# Design review: a minibinder against a BON domain-containing protein

The binder covers a largely helical surface on a BON domain-containing protein from Planctomycetota. Two adjacent aromatic side chains sit at one end of a helix that continues through polar, charged and aliphatic residues, and a nearby loop offers serine and valine.

Target sequence: MKKRAYPQRIDQKIATAASEILSRSSVSELRNLRVDESTSELTLSGSVGSFYHKQLAQESVRMIAGGLRVRNSVSVL

Starting binder, 75 residues: SKRAKKMAKKLLKLGKKVEKINDPEARLKIGREMISLLAEGGFSDEELAEILEETGMADKFEKIAKEIWEVEEQQ

Backbone model:
Amino acid sequence: MKKRAYPQRIDQKIATAASEILSRSSVSELRNLRVDESTSELTLSGSVGSFYHKQLAQESVRMIAGGLRVRNSVSVL
Amino acid sequence: SKRAKKMAKKLLKLGKKVEKINDPEARLKIGREMISLLAEGGFSDEELAEILEETGMADKFEKIAKEIWEVEEQQ
């Protein structure tokens, strides 16, 4: 019996790990950001007070993105 | 703190390297590396403020981060 390819599951394991990193960050601006995972992307959202913090959030999760492209949708207020 | 001063010295060296680079892509790569080092270092709000004060780079980091966003917006 030939195995059919299973549909790619989006169980958000990477997004959960990234959200944990942000919520436990020693940088307070990062702690309320949201992370969502698709087949190809890890999307950051929420708001911060500077472009510096926007980029800092992205760099904080880069190591665990596991080949997913990081899409930074964090708003700068 | 001792960690913040060490990082500040490292960032000052990288900042001087950036001053010698005319290629915008190469400058952004080093700018991203500087912010990556701050993220990897696990510094608190207080330590980050100390690093920014020691380096005098608060405005530069904001400009670098904004430029990164502008480049990514075009993609």
């Amino acid at each position: 019996m030939k195995k059919r390819a299973y549909p790619q599951r989006i169980d958000q394991k990477i997004a959960t790990a990234a959200s944990e990193i942000l919520s436990r960050s020693s940088v307070s601006e990062l702690r309320n950001l949201r992370v969502d995972e698709s087949t190809s992307e890890l999307t950051l959202s929420g708001s911060v007070g500077s472009f510096y913090h926007k980029q800092l959030a992205q760099e904080s999760v880069r190591m665990i993105a596991g080949g997913l492209r990081v899409r930074n949708s964090v708003s700068v207020l | 703190s001792k960690r913040a001063k060490k990082m500040a010295k490292k960032l000052l060296k990288l900042g001087k390297k950036v001053e010698k680079i005319n290629d915008p892509e190469a400058r952004l790569k080093i700018g991203r590396e500087m912010i990556s080092l701050l993220a990897e270092g696990g510094f608190s709000d207080e330590e980050l403020a100390e690093i920014l004060e020691e380096t005098g780079m608060a405005d530069k980091f904001e400009k670098i981060a904004k430029e990164i966003w502008e480049v990514e917006e075009q993609q």

All structures and outcomes here are computed, and none has been confirmed by experiment. Each candidate is one mutation of the parent, meaning the best design so far. Target residues are always identified as such, and all others belong to the binder.

## 1. E to S at position 62

E62, in helix 4, rests against target S50 and F51 and hydrogen-bonds to the backbone of target F51 and Y52. The serine variant's predicted binding underperforms the parent's. S62 only grazes these residues, probably because it is too short to reach the backbone groups that glutamate engages.

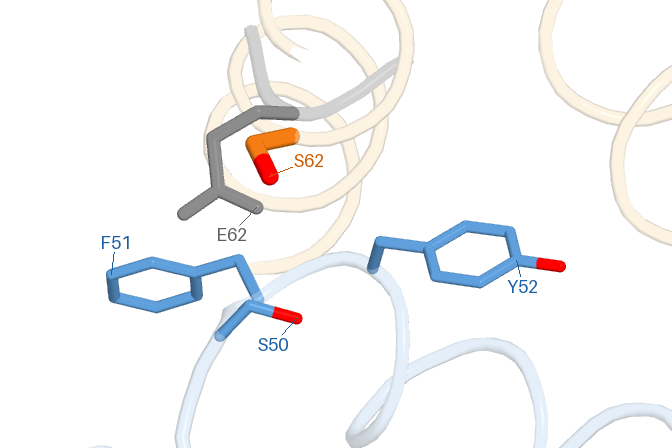
E to S at position 62, with the old side chain in gray, the new one in orange, and target S50, F51 and Y52 in blue. Dashes in these pictures mark polar contacts in a single prediction; some don't hold up in repeat predictions, and the text doesn't count them.

## 2. R to P at position 32

R32, in helix 2, lightly touches target Q55 and E59. In modelled binding, proline versus the parent ends with the advantage to the parent. P32 keeps no stable target contact. W69 gains contacts with target Q55 and Q58, while I68 leaves target Q55 and F43 loses its backbone hydrogen bond to target S26. Proline may distort the helix, and losing arginine's charge may also matter.

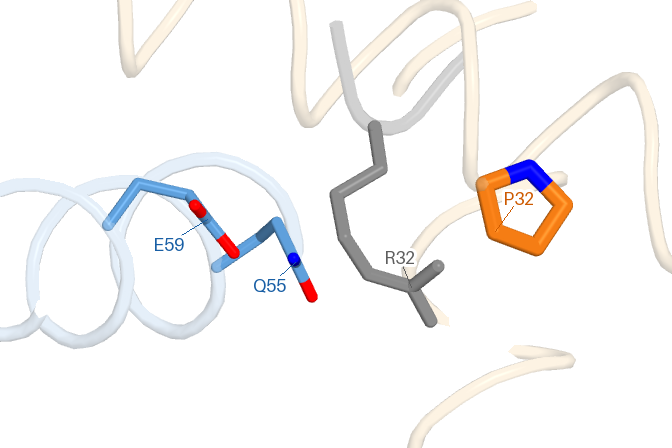
R to P at position 32, with target Q55 and E59.

## 3. E to K at position 40

E40, in helix 2, lies against target M63. The lysine variant is expected to bind about as well as the parent and is not kept. K40 holds the same contact, suggesting that methionine meets the side chain's hydrocarbon stem regardless of charge. Elsewhere, R32 nears the like-charged target R62, and F43 loses its bond to target S26.

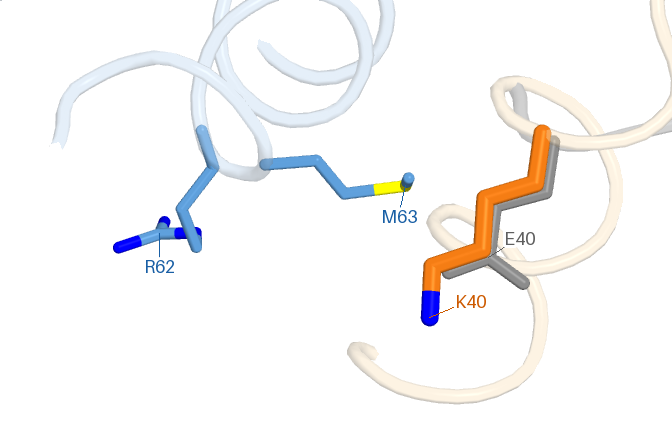
E to K at position 40, beside target R62 and M63.

## 4. I to F at position 35

I35, in helix 2, packs against target Q55, L56 and E59. The phenylalanine variant's predicted affinity comes out far ahead, and it becomes the parent. F35 contacts target Y52 and Q55, while the contacts of S36 with target E59 and F43's backbone with target S26 drop away. The larger ring plausibly supplies aromatic packing against the tyrosine that outweighs these losses.

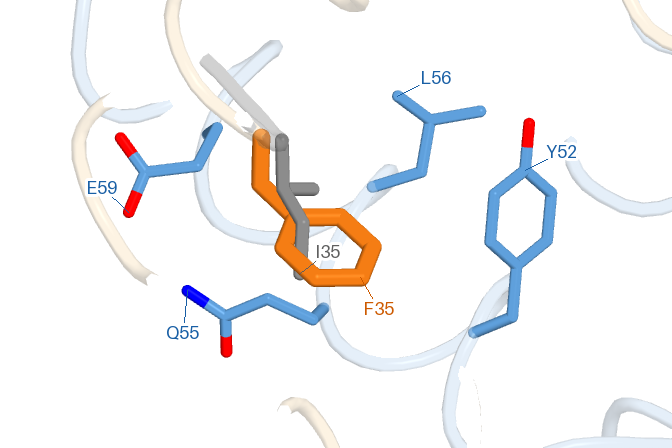
I to F at position 35, among target Y52, Q55, L56 and E59.

## 5. R to E at position 32

R32 still only brushes target Q55 and E59. Relative to the parent, glutamate is predicted to weaken the association greatly. The variant cannot be placed reliably on the target, so its contacts are unknown. One possibility is that a longer-range attraction to target E59 turns into repulsion.

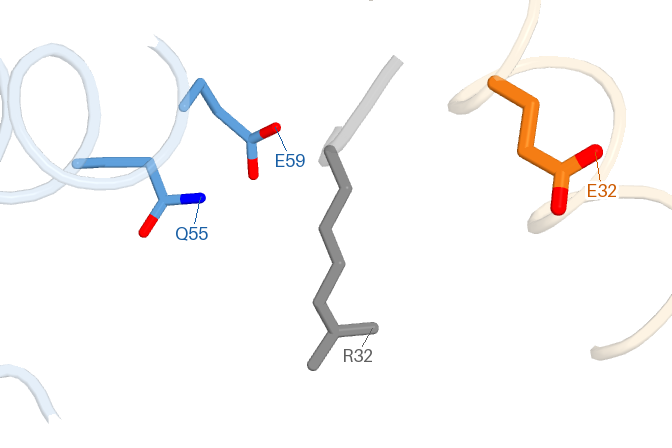
R to E at position 32, with the variant overlaid on the parent's pose near target Q55 and E59.

## 6. I to Y at position 68

I68, in helix 4, sits against target Q55. The tyrosine variant underperforms the parent in computed binding. Y68 retains that contact, A65 and W69 also engage target Q55, and R32 meets target R62. These additions do not explain the decline, though the bulkier ring may fit less comfortably.

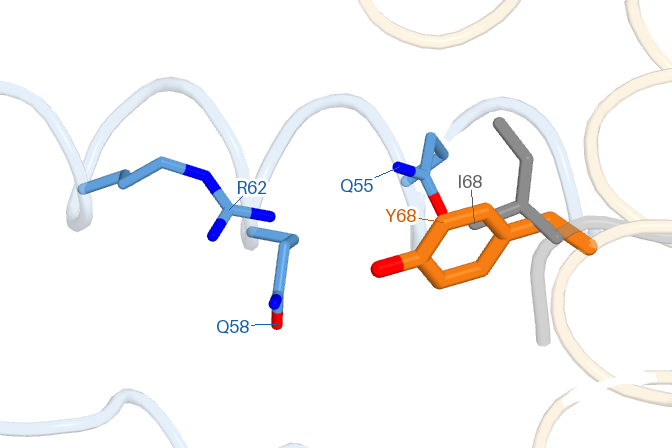
I to Y at position 68, with target Q55, Q58 and R62.

## 7. S to L at position 44

S44, in the loop before helix 3, grazes target S26. The leucine variant is expected to bind far less avidly than the parent. L44 makes the same marginal contact and L38 gains packing against target Y52 and L56, so the contacts offer no clear cause. Serine's hydroxyl may cap the start of helix 3, which leucine cannot do.

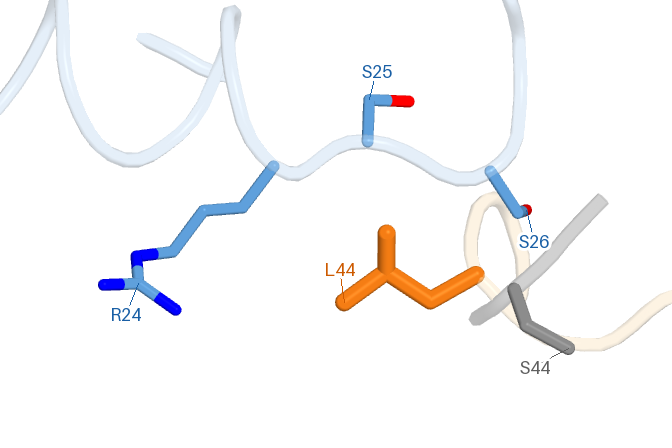
S to L at position 44, with the parent overlaid on the new pose near target R24, S25 and S26.

## 8. S to T at position 44

The parent's S44 has only its faint contact with target S26. Set against the parent, the threonine variant's modelled affinity comes out even, and serine stays. T44 packs more fully against target S26. Threonine can also cap a helix, which fits the idea that a small hydroxyl-bearing residue matters more here than added contact.

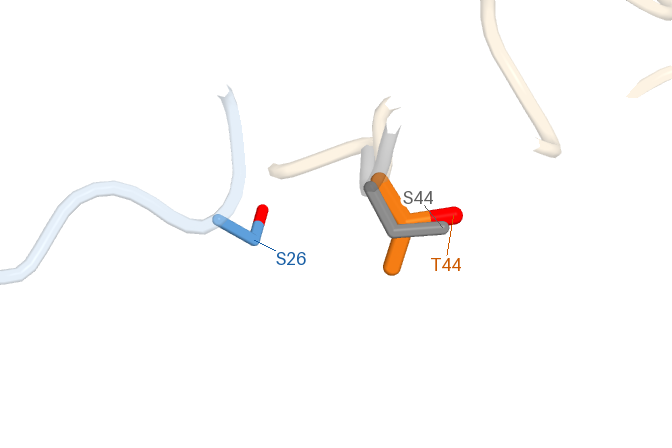
S to T at position 44, next to target S26.

## 9. E to S at position 62

With F35 now present, E62 still contacts target S50 and F51 and bonds to the backbone of target F51 and Y52. Relative to this parent, serine sharply weakens the predicted association. S62 merely skims target F51 and Y52. A loss in both backgrounds suggests that these hydrogen bonds anchor the binder, and that packing at position 35 cannot replace them.

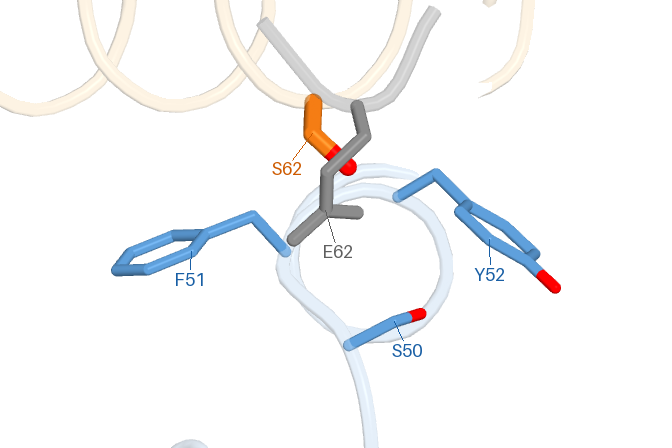
E to S at position 62, with target S50, F51 and Y52.

## 10. A to I at position 65

A65, in helix 4, rests on target F51. The isoleucine variant's computed binding underperforms the parent's by a wide margin. I65 reaches target F51, Y52 and Q55, R32 meets target R62, and the backbones of G42 and F43 bond to target S26. However, E62 loses its packing against target S50 and both hydrogen bonds to the target backbone. The branched side chain probably wedges that anchor away.

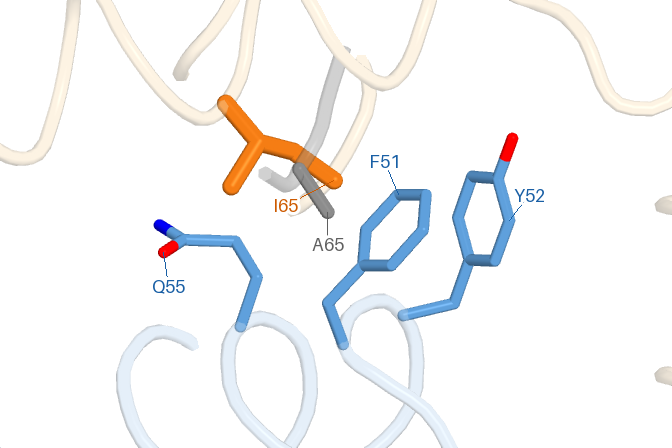
A to I at position 65, facing target F51, Y52 and Q55.

## 11. W to D at position 69

W69, in helix 4, lies against target F51 and K54. Between aspartate and the parent, the predicted binding advantage goes to the variant, which becomes the parent. D69 keeps both contacts and adds a salt bridge to target K54, while A65 gains packing against target Q55. Pairing with the lysine's charge appears to be worth more than tryptophan's broad surface.

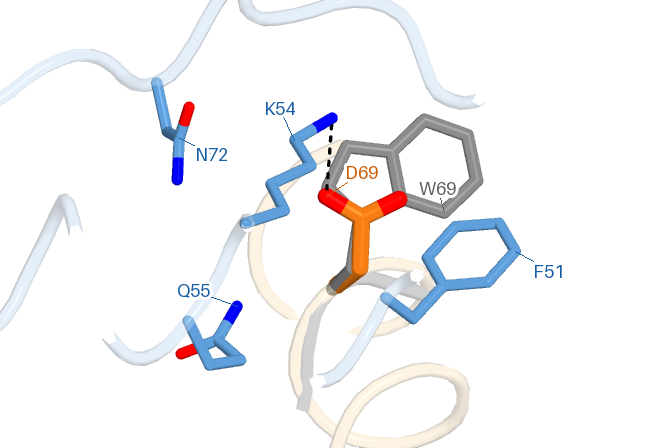
W to D at position 69, with target F51, K54, Q55 and N72.

## 12. E to D at position 72

E72, late in helix 4, hydrogen-bonds to target Q58. The aspartate variant is predicted to bind about as well as the parent and is not adopted. D72 preserves the bond, so either carboxylate seems long enough. R32 also moves close to the like-charged target R62.

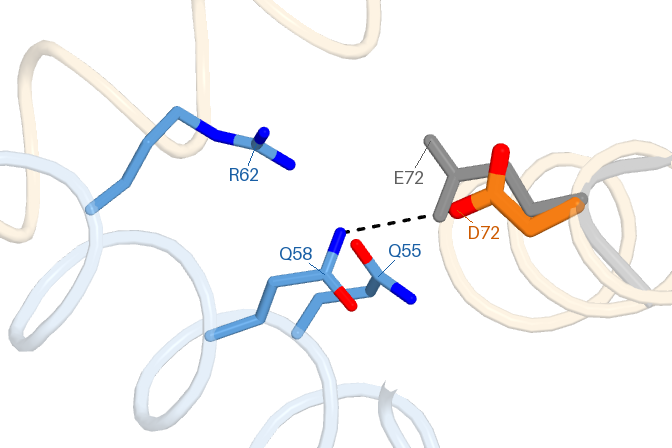
E to D at position 72, near target Q55, Q58 and R62.

## 13. A to G at position 65

A65 now contacts both target F51 and Q55. The glycine variant's computed affinity comes out even with the parent's, and alanine remains. G65 scarcely reaches either residue, while binder L52 gains packing against target Y52. Taken with the isoleucine result, this suggests that leaving room matters more here than making contact.

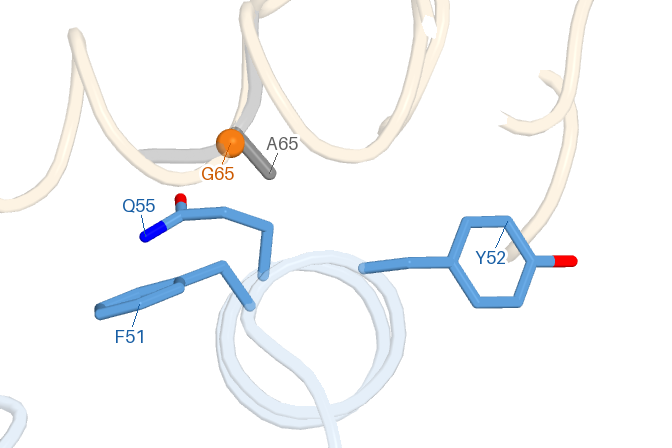
A to G at position 65, opposite target F51, Y52 and Q55.

## 14. E to S at position 40

E40 continues to lean on target M63. Relative to the parent, serine leaves the modelled association essentially unchanged and is not carried forward. S40 hardly meets the methionine. Since lysine is also tolerated, this contact probably contributes little.

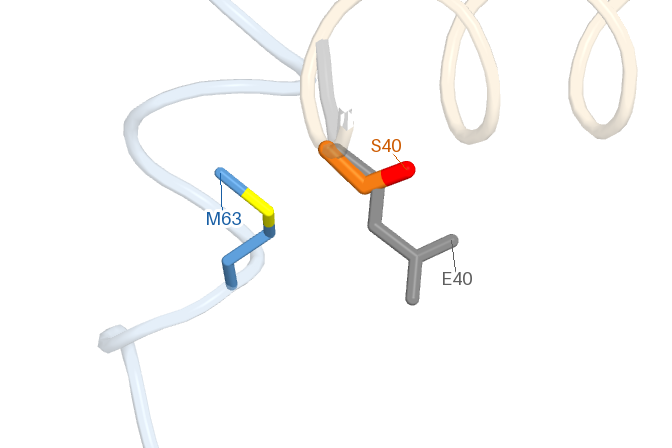
E to S at position 40, beside target M63.

## 15. F to L at position 43

F43, in the loop after helix 2, brushes target S26 and V27. The leucine variant underperforms the parent in predicted binding. L43 touches the same residues just as lightly, leaving the result unexplained by contacts. The ring may help support the binder's own loop.

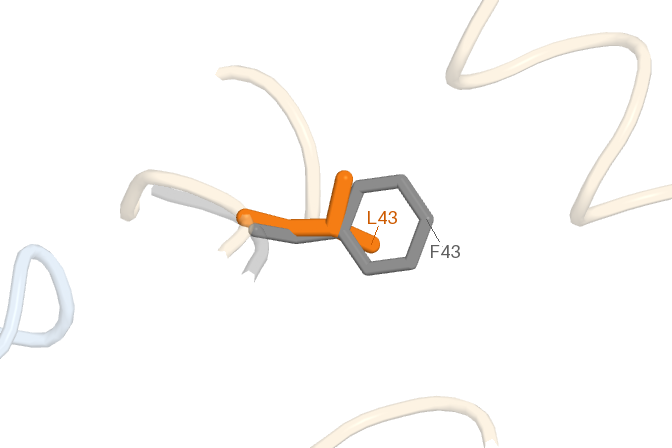
F to L at position 43, with no target residue close enough to draw.

## 16. R to L at position 32

In this parent, R32 makes only glancing contact with target E59. For leucine versus the parent, computed binding gives a large advantage to the parent. No dependable bound arrangement emerges. Proline, glutamate and leucine all remove a positive charge, so arginine may contribute through electrostatics or by stabilizing the binder's fold.

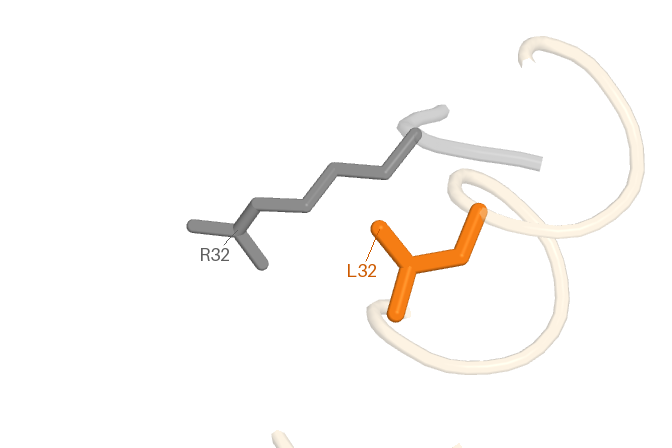
R to L at position 32, with the variant overlaid on the parent's pose and no target residue close enough to draw.

## The resulting design and what the target favors

The best design combines I to F at position 35 with W to D at position 69, and its predicted binding is far better than that of the starting binder.

Final sequence: SKRAKKMAKKLLKLGKKVEKINDPEARLKIGREMFSLLAEGGFSDEELAEILEETGMADKFEKIAKEIDEVEEQQ

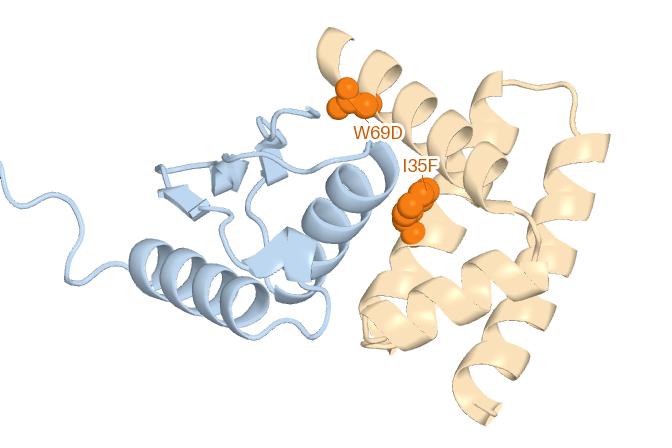
The final complex, with the target in pale blue, the binder in pale orange, and the side chains changed from the start as orange spheres.

The predictions favor an interface built around target F51 and Y52. Phenylalanine suits position 35, joining L38 and F61 against target Y52. Glutamate at position 62 reaches the target backbone, alanine or glycine at 65 appears to leave it room, and aspartate at 69 pairs with target K54. D45 hydrogen-bonds to target S26 and S28, and L48 rests on target V27, although no candidate tests either position.

The predictions also favor keeping R32, F43 and serine or threonine at position 44, despite their limited contact with the target. Position 40 accepts glutamate, lysine or serine, and position 72 accepts either acidic residue. The changes to avoid are shortening E62 to serine, adding bulk at 65 or 68, placing leucine at 43 or 44, and removing the arginine at 32.